# Changing an antibody against ferrous iron transport protein A

A proline in a surface loop is the landmark of this site on ferrous iron transport protein A from an Acidobacteriota bacterium. It offers a nonpolar ring to pack against and a backbone carbonyl to hydrogen-bond with. All structures and binding effects here are computed predictions, not measurements.

Target: MHLVSSSDGHRPLSSLREGEHGVVVEMRAPEPGRADRLLALGVTPGARVTMVQTFPGVVFLCDQTKLAVERRVADAILVGPRWNRS

Starting antibody Fv: VH: EVQLVESGGGLVQPGGSLRLSCVASGLSYYGYAMSWVRQAPGKGLEWVSAILLILNSTYYSDSVKGRFTISRDSSMNTLYLQMDSLRVEDTAVYFCARGRWLYDRSSGYYYLYPNYWGQGTLVTVSS VL: QSVVTQPPSVSAAPGQKVTISCSGGSFNDDDIVVSWYQQLPGTAPKLLIYDNDIRRSGIPDRFSGSKSGTSATLDITGLQTGDEADYYCGTSGGPTPSLVFGGGTKLTVL

Computed backbone of the complex, before any changes:
């Protein structure tokens, strides 16, 4: 597992094991069009994610929406631990 | 390293206007907000305003809503606070702060965590 | 909006433990979260704890936070003279972005 550096121990979405949870905190996609598209699909700061499939592509639940992305996109999405308890 | 430098504080009469500036390093926008937080002399902290950078959406405390405007220069890393109709109770050190924001769809709540703070600029409103 | 209350001051000797409380009418909402800030004399605030109990990177583990019922606490163990500061809790969580600070607690290390 490769952690992308953050002072708070954030790691790439692609590093989650299947069934593992996280909260979206950052995106390292300098391309504004990609960030805007993912925001429109609900990949927003604070969105709760669950890893569904790590191979051949990354599939994850983002809140209640199942999304499929290339691994390089999942590498650019940083997640942290859950911010609050439900 | 994030560094925040405020400027533009000074002495102004009630009813006057003042514009504060905050020069910030770094351009990560996705999960970040910029905030103004003030502290009256000898008093506690009061959140004033925030801008969610990727959304470019702005928010204000009730105490300043309608009088203060937060904005930023999209070509520079500069945050502004335009303060109009100033009152004596606006006298404070004004801090610029940068931190994360989150929106949790299950609660419907937004969250702010100012993490990096400047050293502040003093605004004095007196007649 | 609800008032967030802290004791105005606490004190203890070096090496001892203090607990700083933070309370408010909305604290029984599990979706409201608390953060803690240290303000050393003459300086800007510094974030210590966020999301009730998550320590910021670089903050010693002798600082810890919790939220339960209608209150939140910051615990500081192994007190050092350099811990003498004002401490603020901040509450966040609402339909629009906002933050509400407590009135602050002055910690004196005797």
């Amino acid at each position: 597992m490769h952690l992308v550096s953050s002072s708070d121990g954030h790691r790439p979405l692609s590093s989650l094991r299947e069934g593992e949870h996280g909260v979206v905190v950052e995106m390292r996609a300098p391309e504004p069009g990609r960030a805007d598209r993912l925001l429109a699909l609900g990949v927003t700061p604070g969105a709760r994610v669950t890893m569904v499939q790590t191979f051949p592509g990354v599939v994850f639940l983002c809140d209640q929406t199942k999304l499929a992305v290339e691994r390089r996109v999942a590498d650019a999405i940083l997640v942290g631990p859950r911010w609050n308890r439900s | 390293e994030v560094q925040l430098v405020e400027s533009g504080g000074g002495l102004v009469q009630p009813g006057g206007s003042l514009r504060l500036s905050c020069v910030a390093s770094g351009l990560s926008y996705y999960g970040y907000a910029m905030s103004w937080v003030r502290q009256a002399p000898g008093k506690g902290l009061e959140w004033v305003s925030a801008i969610l950078l990727i959304l470019n959406s702005t928010y204000y405390s009730d105490s300043v809503k309608g009088r203060f405007t937060i904005s930023r220069d999209s070509s520079m890393n500069t945050l502004y606070l335009q303060m109009d109709s100033l009152r004596v109770e606006d006298t404070a050190v004004y801090f610029c702060a940068r931190g994360r924001w989150l929106y949790d769809r299950s609660s419907g709540y937004y969250y702010l965590y100012p993490n990096y703070w400047g050293q502040g600029t003093l605004v004095t409103v007196s007649s | 909006q609800s008032v967030v209350t802290q004791p105005p001051s606490v004190s203890a000797a070096p090496g001892q433990k203090v607990t700083i409380s933070c309370s408010g009418g909305s604290f029984n909402d599990d979706d409201i979260v608390v953060s803690w800030y240290q303000q050393l004399p003459g300086t800007a605030p510094k974030l210590l704890i966020y999301d009730n109990d998550i320590r910021r990177s670089g903050i010693p583990d002798r600082f810890s936070g919790s939220k339960s019922g209608t209150s939140a606490t910051l615990d500081i163990t192994g007190l050092q003279t350099g811990d003498e500061a004002d401490y603020y809790c901040g509450t966040s969580g609402g339909p629009t972005p906002s933050l509400v600070f407590g009135g602050g607690t002055k910690l004196t290390v005797l």

Numbering is sequential along each chain. Antibody residues are marked heavy or light; the others are the target's. Each variant is compared with the parent, the best design so far.

Initially, heavy Tyr30 in CDR-H1 packs against target Val24, Glu26, Met27, Leu39, Thr44 and that proline, Pro45, and hydrogen-bonds to the Val43 backbone. CDR-H3 also meets Pro45, reaches Trp83, and forms salt bridges with Glu26, Arg48 and Asp63.

Variant 1. Against the parent, heavy p.Tyr30Phe/p.Tyr103Phe is predicted to bind worse. Both positions lose a hydroxyl, which at heavy 30 may cost the bond to target Val43. No reliable pose emerges to check this.

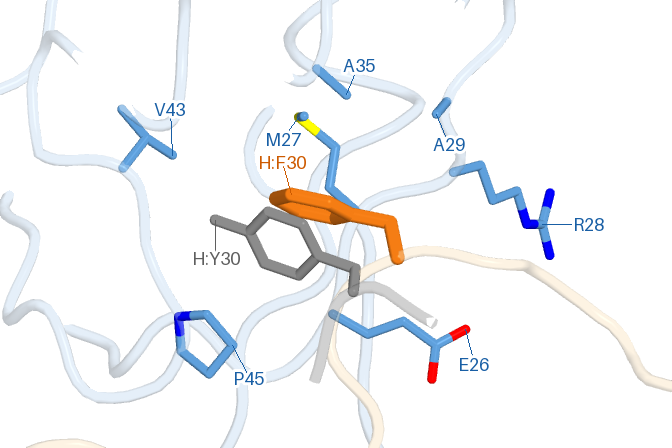
Heavy p.Tyr30Phe near target Met27, Val43 and Pro45, with the old side chain gray, the new orange and the target blue. These views use one predicted model apiece and draw its polar contacts as dashes; the text follows the consensus of the predictions, so the two can differ.

Variant 2. For heavy p.Ser28Asn/p.Gly31Met with light p.Arg56Ser/p.Ser57Leu, the predicted call is greatly reduced binding. Heavy Gly31 grazes target Val25 and Pro45, so methionine may crowd them, but the placement is uncertain and four changes share responsibility.

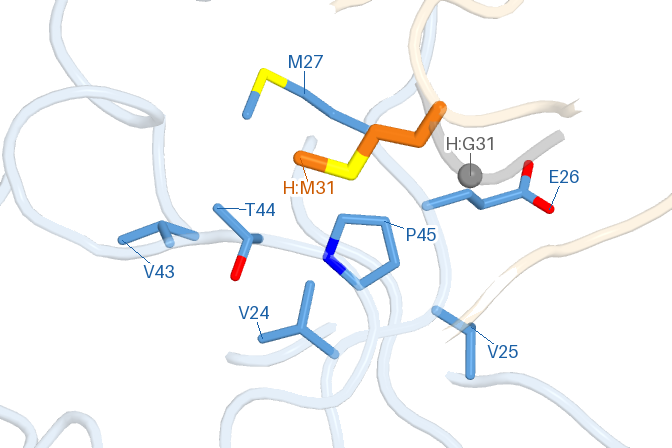
Heavy p.Gly31Met near target Val25 and Pro45.

Variant 3. Light p.Asp51Glu is likely neutral for predicted binding. The longer CDR-L2 acid trades packing on target Trp83 for Asn84, while light Tyr50 gains a hydrogen bond to Asp8. These shifts apparently balance, and the parent stays.

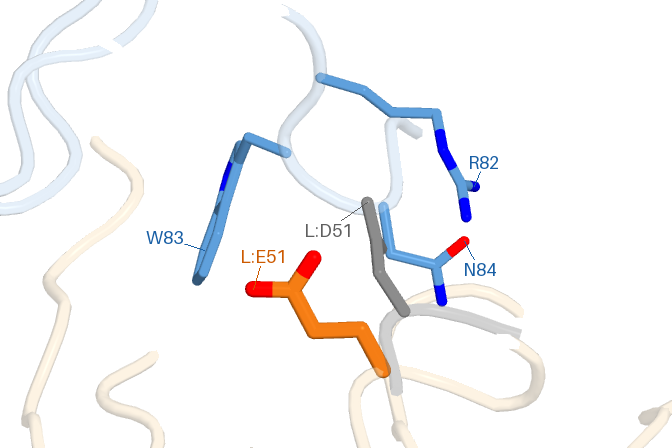
Light p.Asp51Glu near target Trp83 and Asn84.

Variant 4. Introduce heavy p.Tyr30Lys/p.Gly31Tyr/p.Tyr111Phe with light p.Val33Leu, and predicted binding declines steeply. The model cannot settle on a pose. Plausibly, charged lysine suits the largely nonpolar patch under heavy 30 poorly, and its enlarged neighbor lacks room.

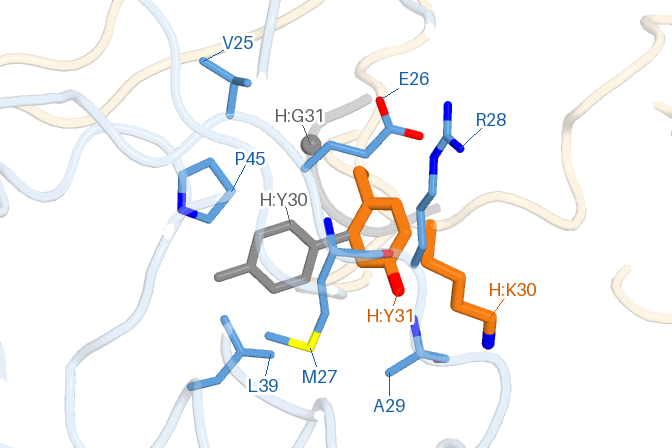
Heavy p.Tyr30Lys/p.Gly31Tyr, overlaid on the parent's pose, near target Met27, Leu39 and Pro45.

Variant 5. Heavy p.Tyr30Leu/p.Leu102Ile comes out far worse in predicted binding, without a dependable pose. Leucine lacks tyrosine's broad face and hydroxyl. Isoleucine branches nearer the backbone, possibly spoiling the fit of heavy 102 against target Pro45, Gly46 and Trp83.

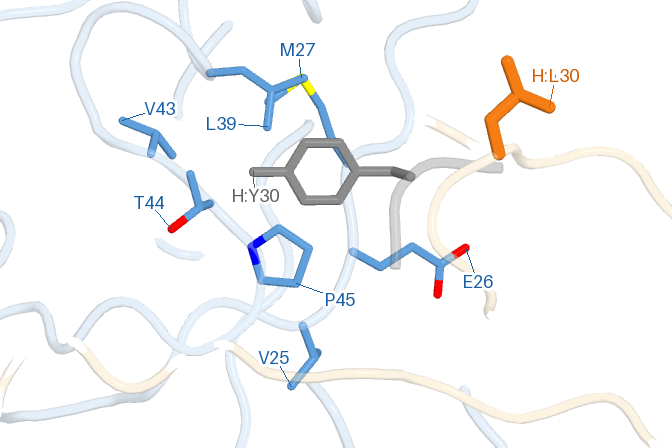
Heavy p.Tyr30Leu, overlaid on the parent's pose, near target Met27, Leu39 and Val43.

Variant 6. With heavy p.Tyr30Lys/p.Tyr32Arg, the prediction is much weaker binding. Two positive charges near target Glu26 might seem attractive, but probably cannot replace the aromatic packing of heavy Tyr30. The pose is too uncertain to say more.

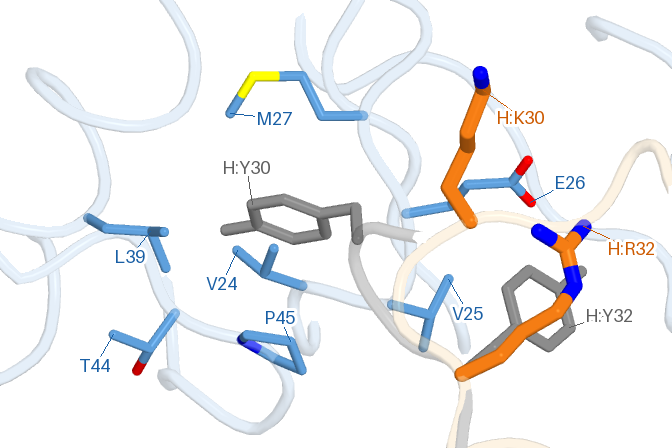
Heavy p.Tyr30Lys/p.Tyr32Arg, overlaid on the parent's pose, near target Glu26 and Met27.

Variant 7. Heavy p.Tyr103Glu/p.Tyr113Asp with light p.Arg56Gly is expected to be detrimental to binding. Acids replace rings beside target Pro45 and Trp83, and a positive charge disappears. That may suit this partly acidic site badly, though no trustworthy pose confirms it.

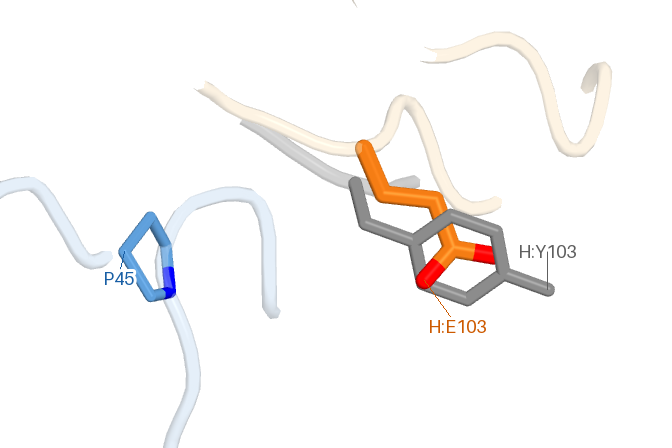
Heavy p.Tyr103Glu near target Pro45.

Variant 8. Make heavy p.Tyr30Arg/p.Trp101Tyr/p.Tyr103Arg/p.Tyr113Arg, and the result is a large predicted decline. The placement is unresolved. Losing the ring at heavy 30, which covers target Met27 and Leu39 in the parent, is one suspect among four.

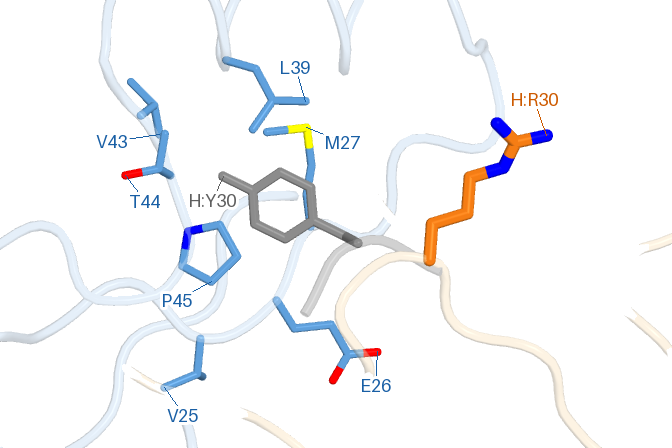
Heavy p.Tyr30Arg, overlaid on the parent's pose, near target Met27, Leu39 and Pro45.

Variant 9. Compared with the parent, heavy p.Arg100Thr/p.Tyr113Phe is modeled as binding worse. Threonine cannot reproduce arginine's salt bridge to target Glu26, and phenylalanine drops a hydroxyl beside Trp83. Without a firm pose, the cause stays open.

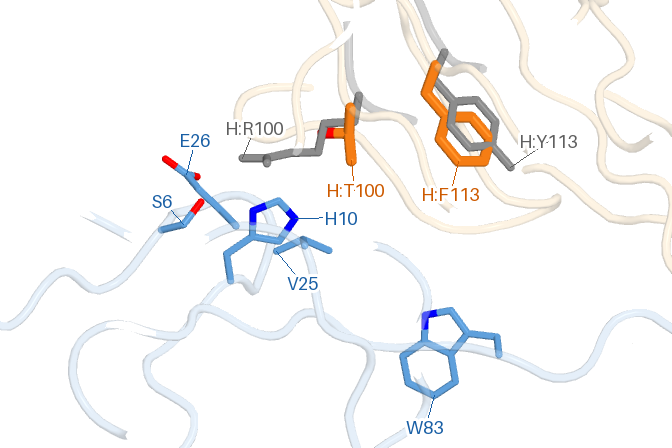
Heavy p.Arg100Thr/p.Tyr113Phe near target Val25, Glu26 and Trp83.

Variant 10. For heavy p.Tyr103His, the predicted call is enhanced binding. Both residues make the same backbone-to-backbone hydrogen bond with target Pro45, so the contacts do not explain the gain. This becomes the parent.

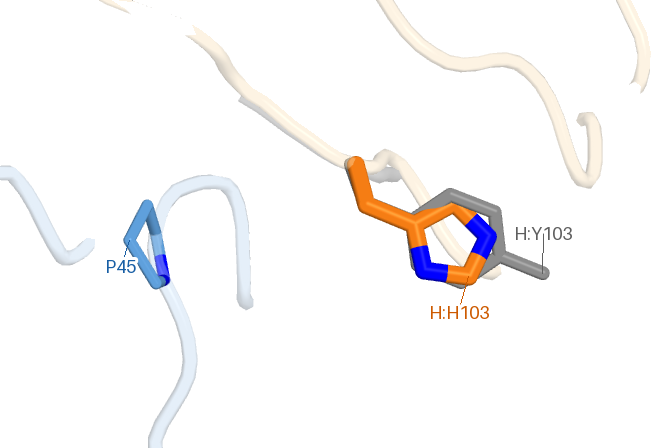
Heavy p.Tyr103His near target Pro45.

Variant 11. Heavy p.Ser28Asn/p.Tyr30Trp with light p.Ile54Met is expected to benefit binding. Heavy Trp30 gives up target Ala35, Leu39 and the Val43 hydrogen bond, but its larger ring adds Val24, Val25, Pro30 and Thr44. Heavy Asn28 keeps serine's bond to Glu26 and adds one to the Met27 backbone; light Met54 makes no lasting contact. Broader CDR-H1 coverage may explain the gain, and all three carry forward.

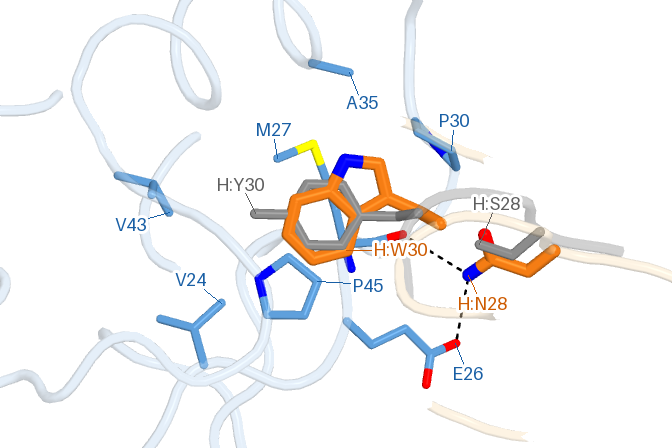
Heavy p.Ser28Asn/p.Tyr30Trp near target Glu26, Met27 and Pro30.

Variant 12. Introduce heavy p.Arg105Ile with light p.Tyr50Trp/p.Asp51Gly/p.Ser57Glu, and predicted binding declines. Heavy Ile105 still touches target Asp63 but loses the salt bridge and the hydrogen bonds to Gly42 and Thr44. The pose moves, and new contacts from light Glu57 to Ser7 and Asp8 apparently fail to compensate.

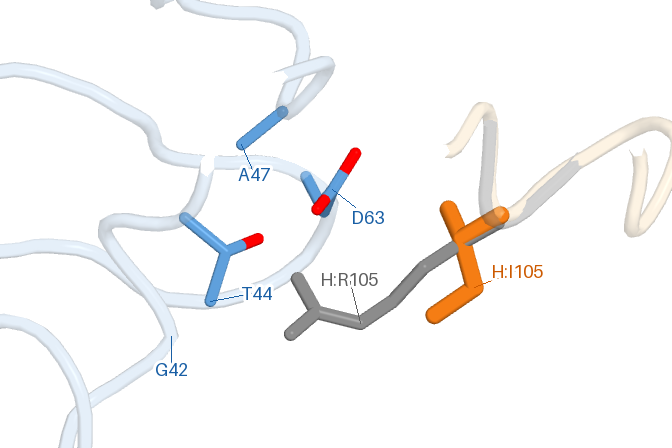
Heavy p.Arg105Ile near target Gly42, Thr44 and Asp63.

Variant 13. Heavy p.Leu55Val/p.Ser106Asn is predicted to bind about as well as the parent. Heavy 55 stays clear of the target, while heavy Asn106 rests against Arg48, which serine only brushes. The pose shifts, and neither change is kept.

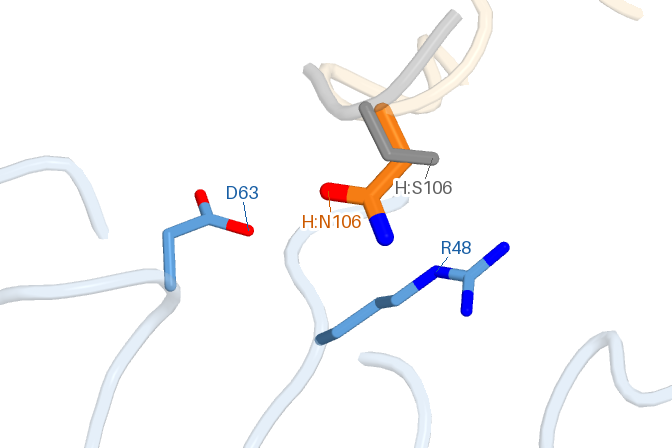
Heavy p.Ser106Asn near target Arg48 and Asp63.

Variant 14. With heavy p.Trp101Tyr/p.Tyr113Arg, the prediction is stronger binding. Heavy 101 still packs on target Pro45, and heavy 113 has no stable contact before or after. The benefit may be indirect: heavy Tyr29 gains packing on Pro30 and heavy Trp30 on Val43, though heavy Arg105 loses packing on Asp63. Both changes are kept, suggesting that variant 8 suffered from its other two.

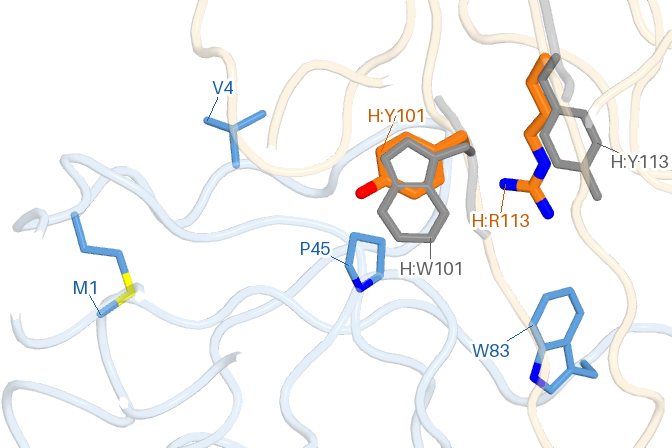
Heavy p.Trp101Tyr/p.Tyr113Arg near target Pro45 and Trp83.

Variant 15. Heavy p.Asn28Ser/p.Arg100Leu/p.His103Tyr with light p.Met54Leu is likely detrimental to predicted binding. Heavy Ser28 drops the bonds to target Glu26 and Met27. Heavy Leu100 retains only packing on Val25, losing arginine's polar links to His10, Val25 and Glu26. These losses and the reversal of variant 10 could all contribute.

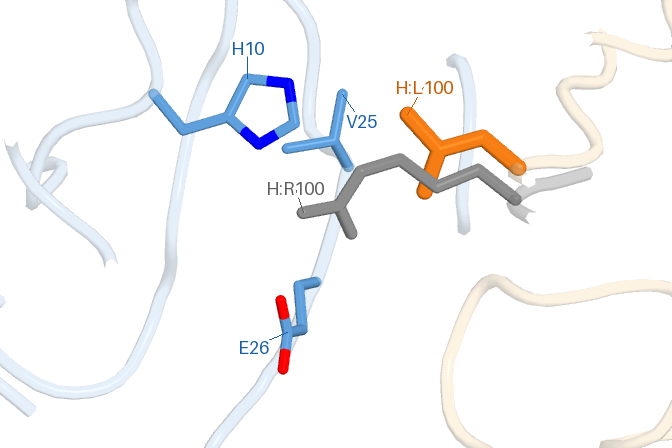
Heavy p.Arg100Leu near target His10, Val25 and Glu26.

Variant 16. Make heavy p.Asn28Gln/p.Tyr29Phe/p.Tyr101Met/p.Leu102Ile, and predicted binding falls sharply, with no convincing pose. The changes disturb contacts with target Met27, Pro30 and Pro45 together. Isoleucine at heavy 102 again accompanies a large loss, but is never tested alone.

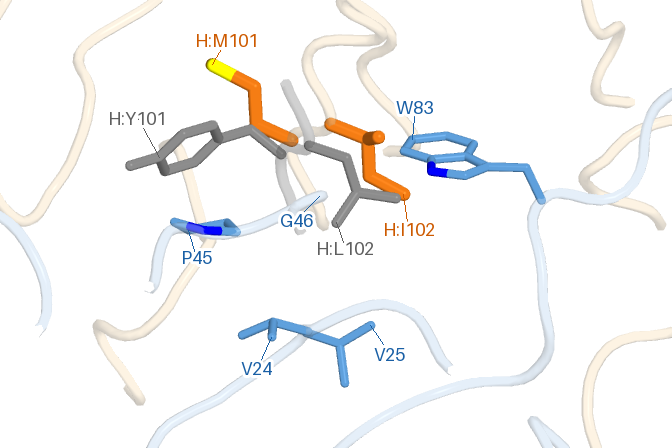
Heavy p.Tyr101Met/p.Leu102Ile, overlaid on the parent's pose, near target Pro45, Gly46 and Trp83.

Variant 17. Against the parent, heavy p.Arg100Tyr/p.Ser106Pro is predicted to bind better. Heavy Tyr100 packs on target His10 and Glu26 and hydrogen-bonds to the latter, so the salt bridge appears dispensable. Heavy Pro106 exchanges a hydrogen bond to Arg48 for packing and may stiffen the loop. Heavy Asn28 loses its Glu26 bond, while light Asp31 and Val33 engage Asn84 and Trp83. Both changes carry forward.

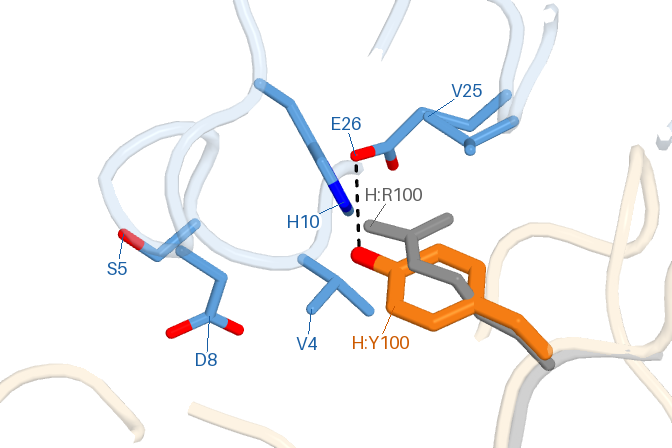
Heavy p.Arg100Tyr near target His10 and Glu26.

Variant 18. For heavy p.Arg98Tyr/p.Tyr100Asn with light p.Val33Leu/p.Asp51Val, the predicted call is enhanced binding. Heavy Tyr98 stays off the target, and heavy Asn100 only skims it. Light Leu33 and Val51 keep packing on Trp83, where nonpolar side chains may suit better than an acid. Elsewhere, heavy Tyr32 packs on Glu26, heavy Arg113 hydrogen-bonds to His10, and light Arg56 forms a salt bridge with Asp8. The gain may be shared, and all four are kept.

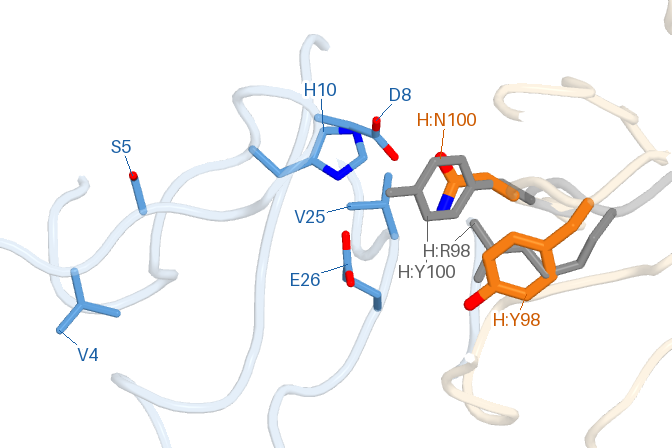
Heavy p.Arg98Tyr/p.Tyr100Asn near target Asp8, His10 and Glu26.

Variant 18 is the best design overall, with a confidently modeled interface and far better predicted binding than the start.

Final sequence: VH: EVQLVESGGGLVQPGGSLRLSCVASGLNYWGYAMSWVRQAPGKGLEWVSAILLILNSTYYSDSVKGRFTISRDSSMNTLYLQMDSLRVEDTAVYFCAYGNYLHDRPSGYYYLRPNYWGQGTLVTVSS VL: QSVVTQPPSVSAAPGQKVTISCSGGSFNDDDILVSWYQQLPGTAPKLLIYVNDMRRSGIPDRFSGSKSGTSATLDITGLQTGDEADYYCGTSGGPTPSLVFGGGTKLTVL

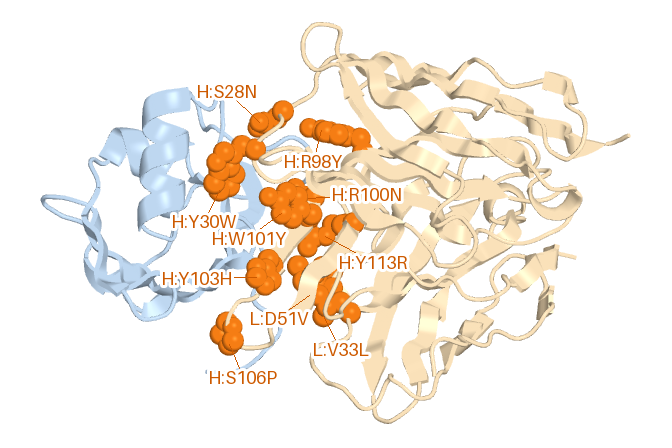
The final complex, with the target pale blue, the antibody pale orange and side chains that differ from the start as orange spheres.

The predictions favor a large aromatic at heavy 30, with tryptophan covering the target patch around Val24, Met27, Leu39 and Pro45, and asparagine at heavy 28 bonding to the Met27 backbone. Around Pro45 they favor heavy Tyr101, Leu102 and His103, the last being the only improvement isolated to one change. Target Trp83 takes nonpolar packing from heavy Leu102 and Tyr111 and light Leu33 and Val51.

Complementary charges complete the interface: heavy Asp104 for target Arg48, heavy Arg105 for Asp63, and light Arg56 for Asp8. Heavy 100 need not be charged. The predictions argue against charged or smaller residues at heavy 30, bulk at heavy 31, and isoleucine at heavy 102 or 105, although each warning rests on changes made in combination.